# Fitting a nanobody to Arabidopsis LURP-one-related 7

How can a binder cover hydrophobic side chains when lysines and arginines lie all around them? Burying nonpolar surface is generally favorable, but taking water away from a charge is costly unless a polar partner replaces it. This site on protein LURP-one-related 7, from Arabidopsis thaliana, poses both problems to a 122-residue nanobody.

Target sequence: MADSETPYHPDPEDLRRIPVDLFASKKLPGLSSGDLGFADSSEHLVFILRKSSSSLKSLLDSSGVPLFSISRLHNGVWELHKGDVEKRKDLVLTVKRTSKRFSKTESEVSFAGESSENLVIKGVPFQKSCTIYSQDSIVAQTSLMYKLRQIYVGRSKFRLTIFPGSIDHSLVVAMVAIFLQG

Starting nanobody: ELQLVESGGGLVQAGGSLTVSCAASGRTFNDYAMGWSRQAPGKERELVAGITEGGSTNYADTVKGRFTISRDNAKNTLYLQMNSLKPEDTAMYYCAADQWFSSVGYQYLDYWGQGTQVTVSG

Here is the predicted structure of the unmutated complex.
Amino acid sequence: MADSETPYHPDPEDLRRIPVDLFASKKLPGLSSGDLGFADSSEHLVFILRKSSSSLKSLLDSSGVPLFSISRLHNGVWELHKGDVEKRKDLVLTVKRTSKRFSKTESEVSFAGESSENLVIKGVPFQKSCTIYSQDSIVAQTSLMYKLRQIYVGRSKFRLTIFPGSIDHSLVVAMVAIFLQG
Amino acid sequence: ELQLVESGGGLVQAGGSLTVSCAASGRTFNDYAMGWSRQAPGKERELVAGITEGGSTNYADTVKGRFTISRDNAKNTLYLQMNSLKPEDTAMYYCAADQWFSSVGYQYLDYWGQGTQVTVSG
């Protein structure tokens, strides 16, 4: 019985100060064929990526409501806009590749508007390796999934760890999605 | 549905060069991460080279520096240029595509071709 004495209940503030894991998979309960889902540790969908056309993708919430549209321009720059793919609204950010040395890639995230702290993404897109930096701090990082201390190499499934901070988790997921496709 | 057909395999002497191609049809080629895998008789299939939708590449250590993967989205064609070929490169070479994100391994790729045989003698 875990409650045999005065149980420790973490302060809600403490819970908000720990990293959040999301798990990417093509096969999750409630996920439509062709979509990519991001789920919590209980396999509850949090975000959905959906392809609308060859150059246009949507990030949706767990209820399927469009949050952002993702598009790739002719020059290889990626744009993230608020809203539905058919009625795109404000530009939120752009992602531009700034370095490529063999498999290693670096990209810069530029936010629209006057308050513009750029982020840097580094990794190996083909290997689902992605780390997002705000200056010297890590915002988020992908890692390979382990099951019973085994590595599932070649699966589309990976883990995204989002560290505590001010950046919206939906934006983090969008940036990861862009980087791993580019 | 995306269909993949490899070609360009054949017999080549050690030290030689060969280019294999993969023609894609059915759906828009641009949306896929693509790759080349190979399987020698009695061996497991291994990833040789990969390229993302945006053009980022990756290579197995055994071929790095000798092989070059490229894609021509206008022609819906994937290429593997193989230089300095060795007898150990003898295998059936398969083209593959993945709908979401590139994959390091081959087991969960969405589409595969039938393969083209490359035999390196000498």
């Amino acid at each position: 019985m875990a409650d045999s004495e005065t149980p420790y209940h973490p302060d809600p503030e403490d819970l908000r100060r720990i990293p959040v894991d999301l798990f990417a998979s093509k096969k999750l309960p409630g996920l439509s064929s062709g979509d990519l889902g991001f789920a919590d540790s209980s396999e509850h969908l949090v975000f959905i990526l959906r392809k609308s056309s060859s150059s246009l993708k949507s990030l949706l919430d767990s209820s399927g409501v469009p949050l952002f549209s993702i598009s790739r321009l002719h020059n290889g720059v990626w744009e993230l806009h608020k809203g539905d793919v058919e009625k795109r609204k404000d530009l939120v950010l752009t992602v531009k590749r700034t370095s490529k040395r063999f498999s290693k890639t670096e990209s810069e995230v530029s936010f629209a508007g006057e308050s513009s702290e750029n982020l840097v993404i580094k990794g190996v897109p083909f290997q689902k390796s992605c780390t997002i930096y705000s200056q010297d701090s890590i915002v988020a990082q992908t890692s390979l999934m382990y099951k019973l201390r085994q590595i599932y190499v070649g699966r589309s499934k990976f883990r995204l760890t989002i560290f505590p901070g001010s950046i919206d988790h939906s934006l983090v997921v969008a940036m990861v999605a862009i980087f791993l496709q580019g | 549905e995306l269909q993949l057909v490899e070609s360009g395999g054949g017999l080549v002497q050690a030290g030689g060069s060969l280019t294999v191609s993969c023609a894609a049809s059915g759906r828009t080629f641009n949306d896929y991460a693509m790759g080349w895998s190979r399987q020698a008789p009695g061996k497991e299939r291994e990833l040789v080279a990969g390229i993302t939708e945006g053009g980022s590449t990756n290579y197995a250590d055994t071929v790095k520096g000798r092989f070059t993967i490229s894609r021509d989205n206008a022609k819906n064609t994937l290429y593997l240029q193989m230089n300095s070929l060795k007898p150990e490169d003898t295998a059936m070479y398969y083209c593959a595509a993945d709908q979401w994100f590139s994959s390091v391994g081959y087991q969960y790729l969405d589409y595969w071709g039938q393969g083209t045989q490359v035999t390196v003698s000498g």

All structures and changes in binding described here are computed, and none is measured. Numbering runs sequentially along each chain and follows no antibody scheme. Each candidate is made from, and compared with, the best design so far, called the incumbent.

## E53→Y

Is the effect of E53→Y on affinity enhancing, neutral or detrimental?

Prediction: Strongly detrimental. The starting design remains the incumbent.

Binder E53, in CDR2, forms salt bridges with target K57 and R72 and lies against the arginine. With tyrosine there, the nanobody cannot be placed reliably. A likely reason is that a bulky, neutral ring cannot replace a carboxylate beside these positive charges.

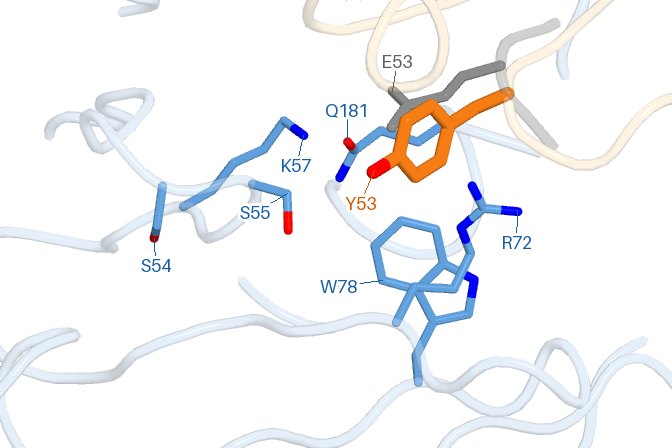
E53→Y, with the old side chain gray, the new one orange, and target residues including K57, R72 and W78 blue. The close-ups each come from a single predicted structure, whose polar contacts are dashed; the text follows the consensus of the predictions, so the two can differ.

## E53→T + L109→Q

What follows for target engagement from E53→T + L109→Q?

Prediction: Probably far weaker engagement. Neither mutation is kept.

Threonine is small and uncharged, so it cannot supply the salt bridges to target K57 and R72, and again no dependable complex emerges. Binder L109, in CDR3, has no lasting contact to lose. That makes the missing charge the simpler explanation, although the glutamine may contribute.

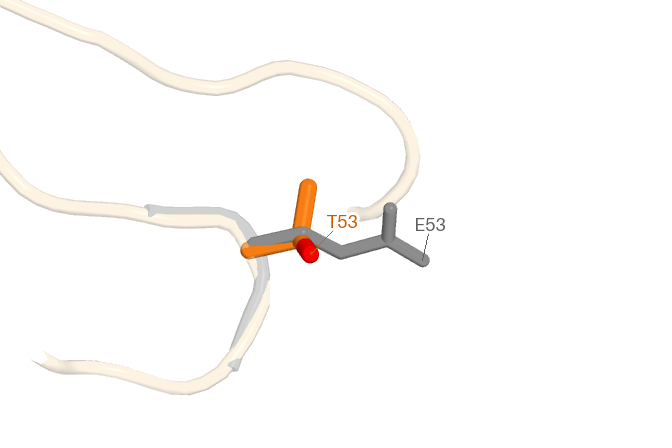
E53→T, with the old binder laid onto the new pose and no target residue near enough to draw.

## Y59→Q + G105→D

Would Y59→Q + G105→D help or hurt the interaction?

Prediction: Neither, really. The incumbent stays.

In CDR3, aspartate gives the previously unengaged position 105 a salt bridge to target R149. In CDR2, glutamine gives up the faint contact of binder Y59 with target S103. Elsewhere the binder gains contacts with target S53 and S54 but loses some with K100, P125 and F126, so gains and losses may cancel.

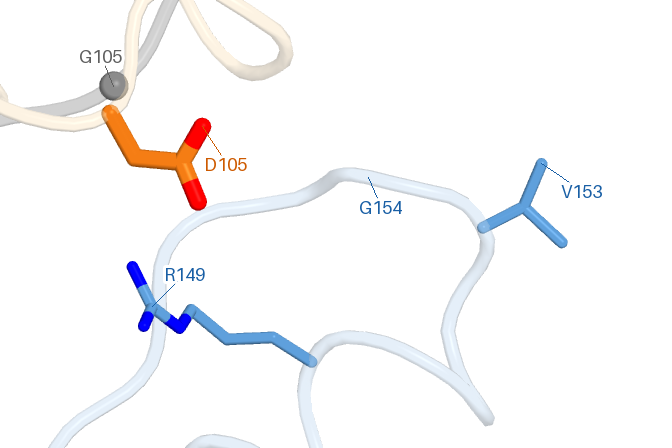
G105→D with target R149, V153 and G154.

## N30→E + L109→F

How would you characterize the binding outcome of N30→E + L109→F?

Prediction: Greatly improved binding. This candidate becomes the incumbent.

Binder N30, in CDR1, only grazes target R72, whereas E30 hydrogen-bonds to target S55. Binder F109 just reaches target F126, which the leucine does not, and binder T57 loses a backbone hydrogen bond to target S103. An acid plausibly suits this basic neighborhood, and one aromatic ring may suit another. Still, such modest contacts do not fully explain so large a change, and neither mutation can be credited alone.

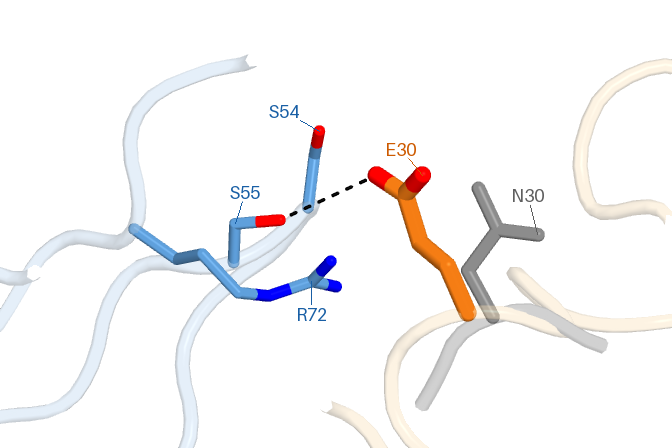
N30→E with target S54, S55 and R72.

## G50→I + S102→W

Does the G50→I + S102→W candidate retain, exceed or fall short of the incumbent's binding?

Prediction: It roughly retains it. The pair is not carried forward.

In CDR2, isoleucine rests against target F126, which glycine scarcely reaches. In CDR3, position 102 trades a backbone hydrogen bond to target K128 for tryptophan packing against target L36, F38, F158, A177, L180 and Q181, with a hydrogen bond to Q181. The nanobody also shifts, and binder L47 and T52 lose their packing against target F126 and P125, respectively. Accommodating the ring may cost about as much as burying it returns.

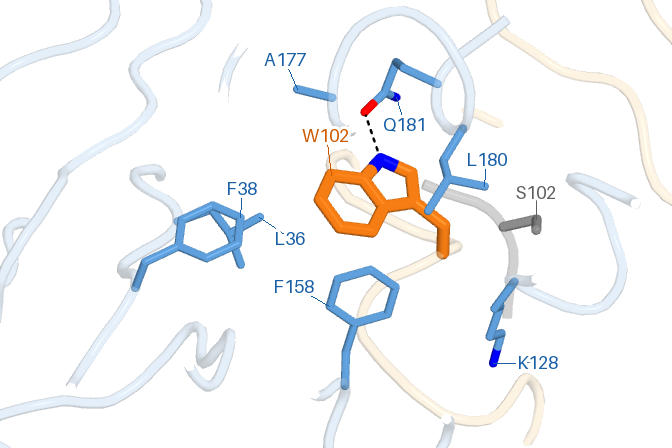
S102→W with target residues including L36, F38, F158 and Q181.

## V104→D + Y106→W

What does V104→D + Y106→W do to binding?

Prediction: Nothing notable; binding holds about steady, and the incumbent stands.

Neither CDR3 position holds a persistent contact in the incumbent. Binder D104 now hydrogen-bonds to target R155 and S156, while binder W106 lies against target F126 and K128 and bonds to the F126 backbone. Some packing by binder T52, E53 and N58 disappears. Those losses, and the cost of stripping water from an aspartate, may offset the additions.

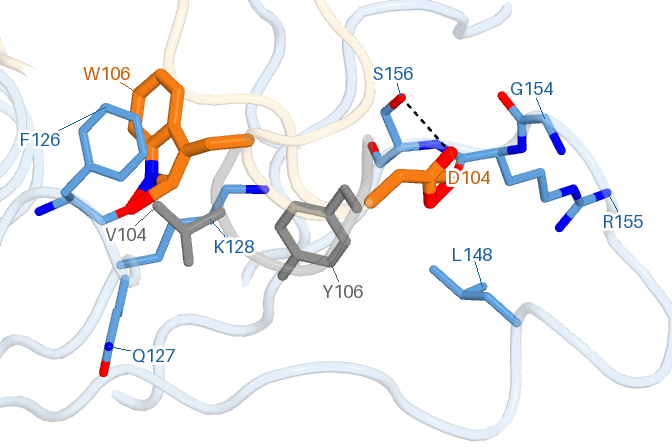
V104→D + Y106→W, with the old binder laid onto the new pose, near target F126, K128, R155 and S156.

## N58→Y + V104→S

How should N58→Y + V104→S be classified: enhancing, neutral or detrimental for affinity?

Prediction: Enhancing. Both mutations join the incumbent.

In CDR2, tyrosine keeps the asparagine's packing against target F126 and Q127 and its hydrogen bond to Q127. It leaves target S103, which regains its hydrogen bond with the backbone of binder T57. Binder S104 brushes target L144, where valine has no steady partner. The broader ring may cover target F126 better, and serine may suit a lightly engaged position, but their shares cannot be separated.

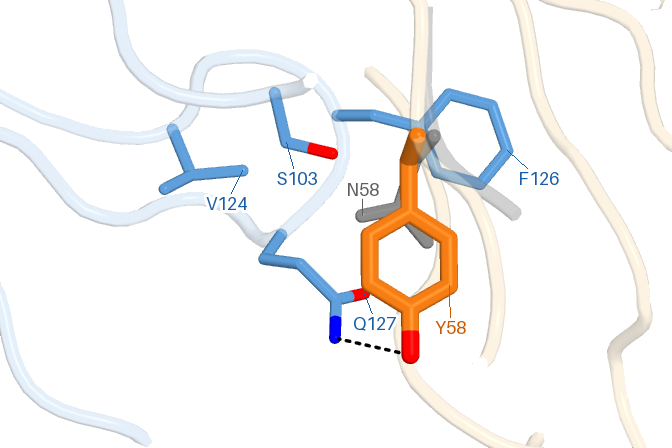
N58→Y with target S103, V124, F126 and Q127.

## S103→Y

What consequence do you expect for target engagement from binder S103→Y?

Prediction: Probably weaker engagement. Serine stays.

This CDR3 serine sits at the fringe of target K128 and S156. Tyrosine reaches further, contacting target S156 and hydrogen-bonding to target K26, but binder F101 loses touch with target A177. The added bulk may unsettle the neighboring hydrophobic packing by more than a hydrogen bond repays.

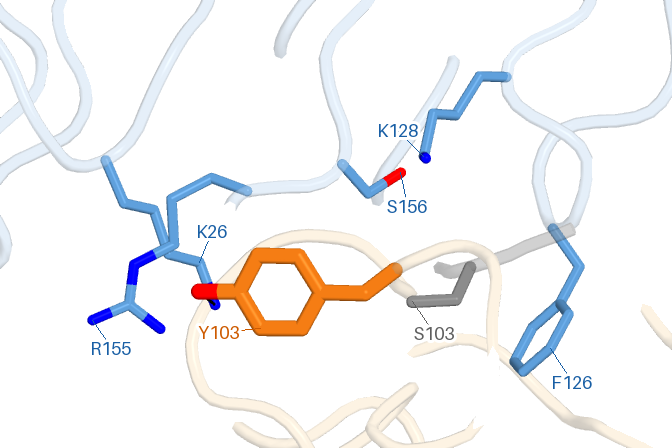
Binder S103→Y with target residues including K26, K128 and S156.

## S102→N

Does S102→N help or hurt the interaction with the target?

Prediction: Neither, to any real extent. The incumbent is unchanged.

Asparagine preserves the backbone hydrogen bond to target K128 and adds contact with target F126. A backbone bond needs no particular side chain, so one small polar residue can plausibly stand in for another.

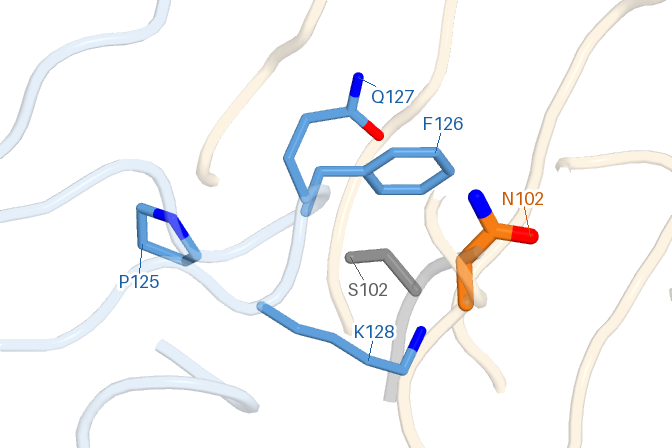
S102→N with target P125, F126, Q127 and K128.

## S102→L

What is the binding outcome of S102→L?

Prediction: Impaired binding. The mutation is dropped.

Like asparagine, leucine keeps the backbone bond to target K128 and meets target F126, so its own contacts do not explain the difference. In CDR2, however, binder T52 and S56 come away from target P125, and binder T57 loses its bond to target S103. Leucine may disturb the adjacent loop without reaching the wider hydrophobic surface that seems to compensate with tryptophan.

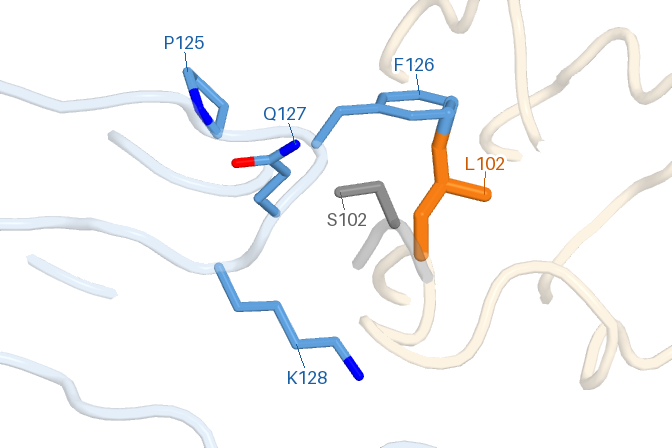
S102→L with target P125, F126, Q127 and K128.

## S102→G

Will the S102→G candidate retain, exceed or fall short of the incumbent's binding?

Prediction: It exceeds it and becomes the incumbent.

Glycine gives up the backbone bond to target K128 and only skims that residue and F126. Next door, however, binder S103 gains a main-chain hydrogen bond with target F126, and binder D31 gains a bond to the backbone of target S55. Glycine permits backbone angles that serine, asparagine, leucine and tryptophan disfavor, which may let CDR3 settle more comfortably.

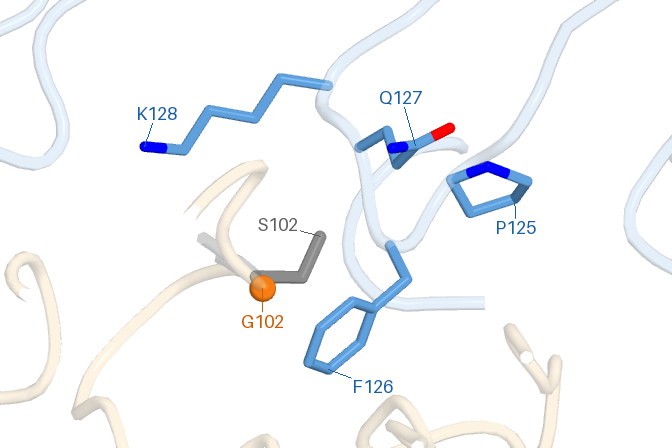
S102→G with target P125, F126, Q127 and K128.

## G50→I + F101→L

What happens to binding with G50→I + F101→L?

Prediction: It weakens sharply. Neither mutation is retained.

Binder F101, in CDR3, nestles among target L36, K128, F158, A177, L180 and Q181, while binder G50 lies at the edge of target F126. The mutant has no trustworthy docked arrangement. Because G50→I is tolerated alongside S102→W, suspicion falls on leucine, which may underfill the space left by the ring. The backgrounds differ, though, and F101→L is not tested alone.

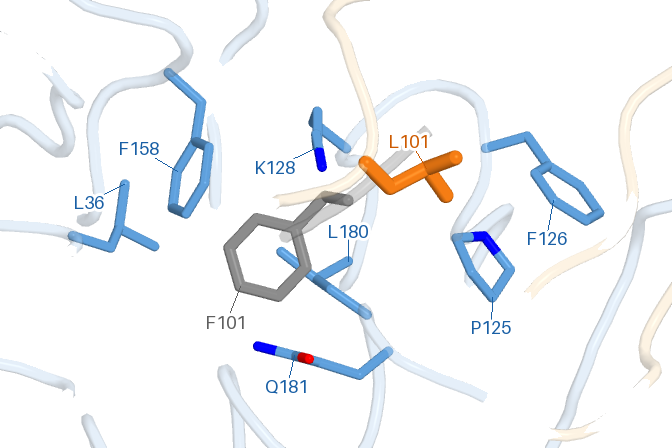
F101→L with target residues including L36, F158, L180 and Q181.

## D31→Y + E53→W

Is D31→Y + E53→W enhancing, neutral or detrimental for affinity?

Prediction: Severely detrimental. The incumbent keeps both acids.

Binder D31, in CDR1, hydrogen-bonds with target K51 and S55. Binder E53 pairs with target K57 and R72 and shares a main-chain bond with target Q181. With aromatics at both positions, no convincing binding mode remains. Lost charge complementarity fits every replacement of E53, although D31→Y may add its own penalty.

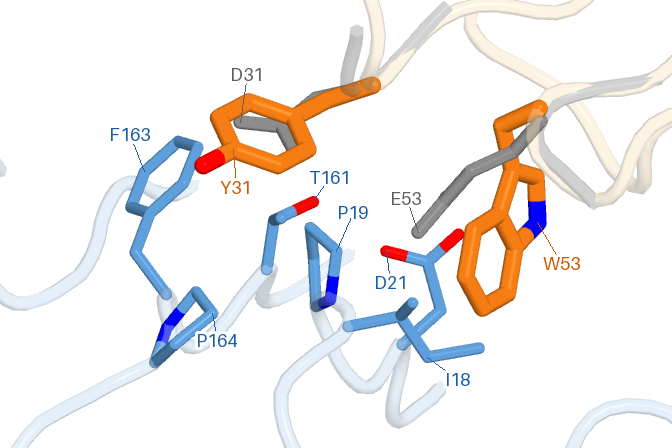
D31→Y + E53→W, with the old binder laid onto the new pose, near target residues including I18, P19, D21 and F163.

## S56→R

How is S56→R likely to affect target engagement?

Prediction: Probably weaker engagement. Serine is kept.

Binder S56, in CDR2, touches target P125 and hydrogen-bonds to target R97 and the G182 backbone. Arginine finds hydrogen bonds to target K104, E106 and S107, but brings its positive charge close to R97. Binder T52 also loses its packing against target P125 and F126, and binder S103 its main-chain bond to F126. Repulsion and displacement plausibly outweigh the new bonds.

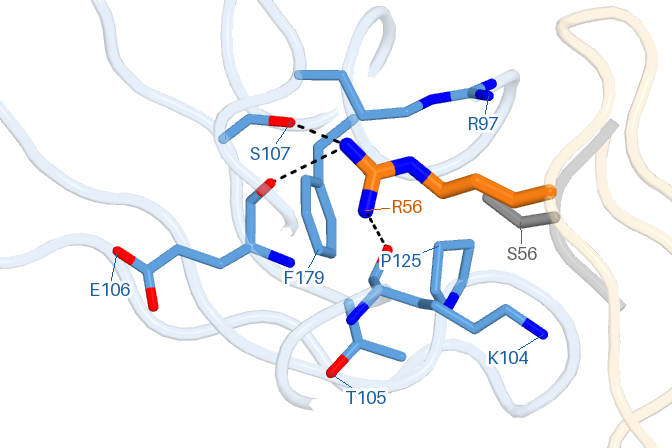
S56→R with target residues including R97, K104, E106 and S107.

## What this target asks of a binder

The best design overall carries N30→E + N58→Y + S102→G + V104→S + L109→F. Its interface is modeled with confidence, and it is predicted to bind far better than the start.

Final nanobody: ELQLVESGGGLVQAGGSLTVSCAASGRTFEDYAMGWSRQAPGKERELVAGITEGGSTYYADTVKGRFTISRDNAKNTLYLQMNSLKPEDTAMYYCAADQWFGSSGYQYFDYWGQGTQVTVSG

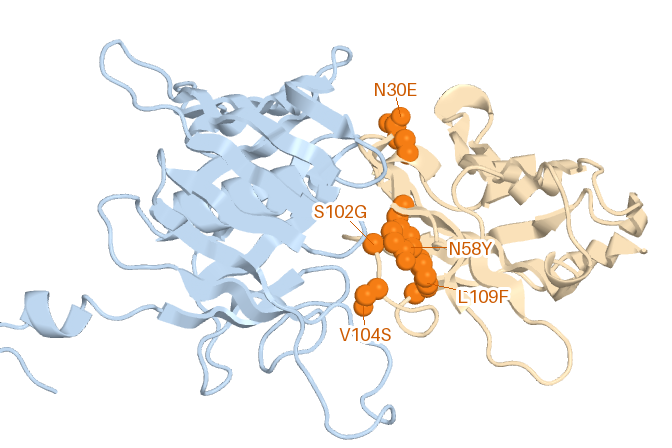
The whole final complex, with the target pale blue, the binder pale orange, and side chains that differ from the start as orange spheres.

The predictions favor acidic residues facing the target's basic ones. The clearest case is binder E53 beside target K57 and R72. Binder D98 and D110 also pair with target K26, though neither is varied.

They also favor aromatics over the nonpolar surface. Binder F101 covers the patch around target L36, F158 and L180, and the untested binder W100 lies along target L36 and L49 to K51. Binder Y58 and F109 both meet target F126 in the final model, but their support comes only in pairs: Y58 with S104, and F109 with E30, which ends up hydrogen-bonded to target S54.

Between these anchors, the predictions prefer small binder residues: glycine at 102 and serine at 56 and 103. They disfavor removing the charge at 53, placing a cation beside target R97 and, less certainly, replacing the ring at 101. Extra contacts alone are a poor guide, since a larger side chain can gain partners while its neighbors lose theirs.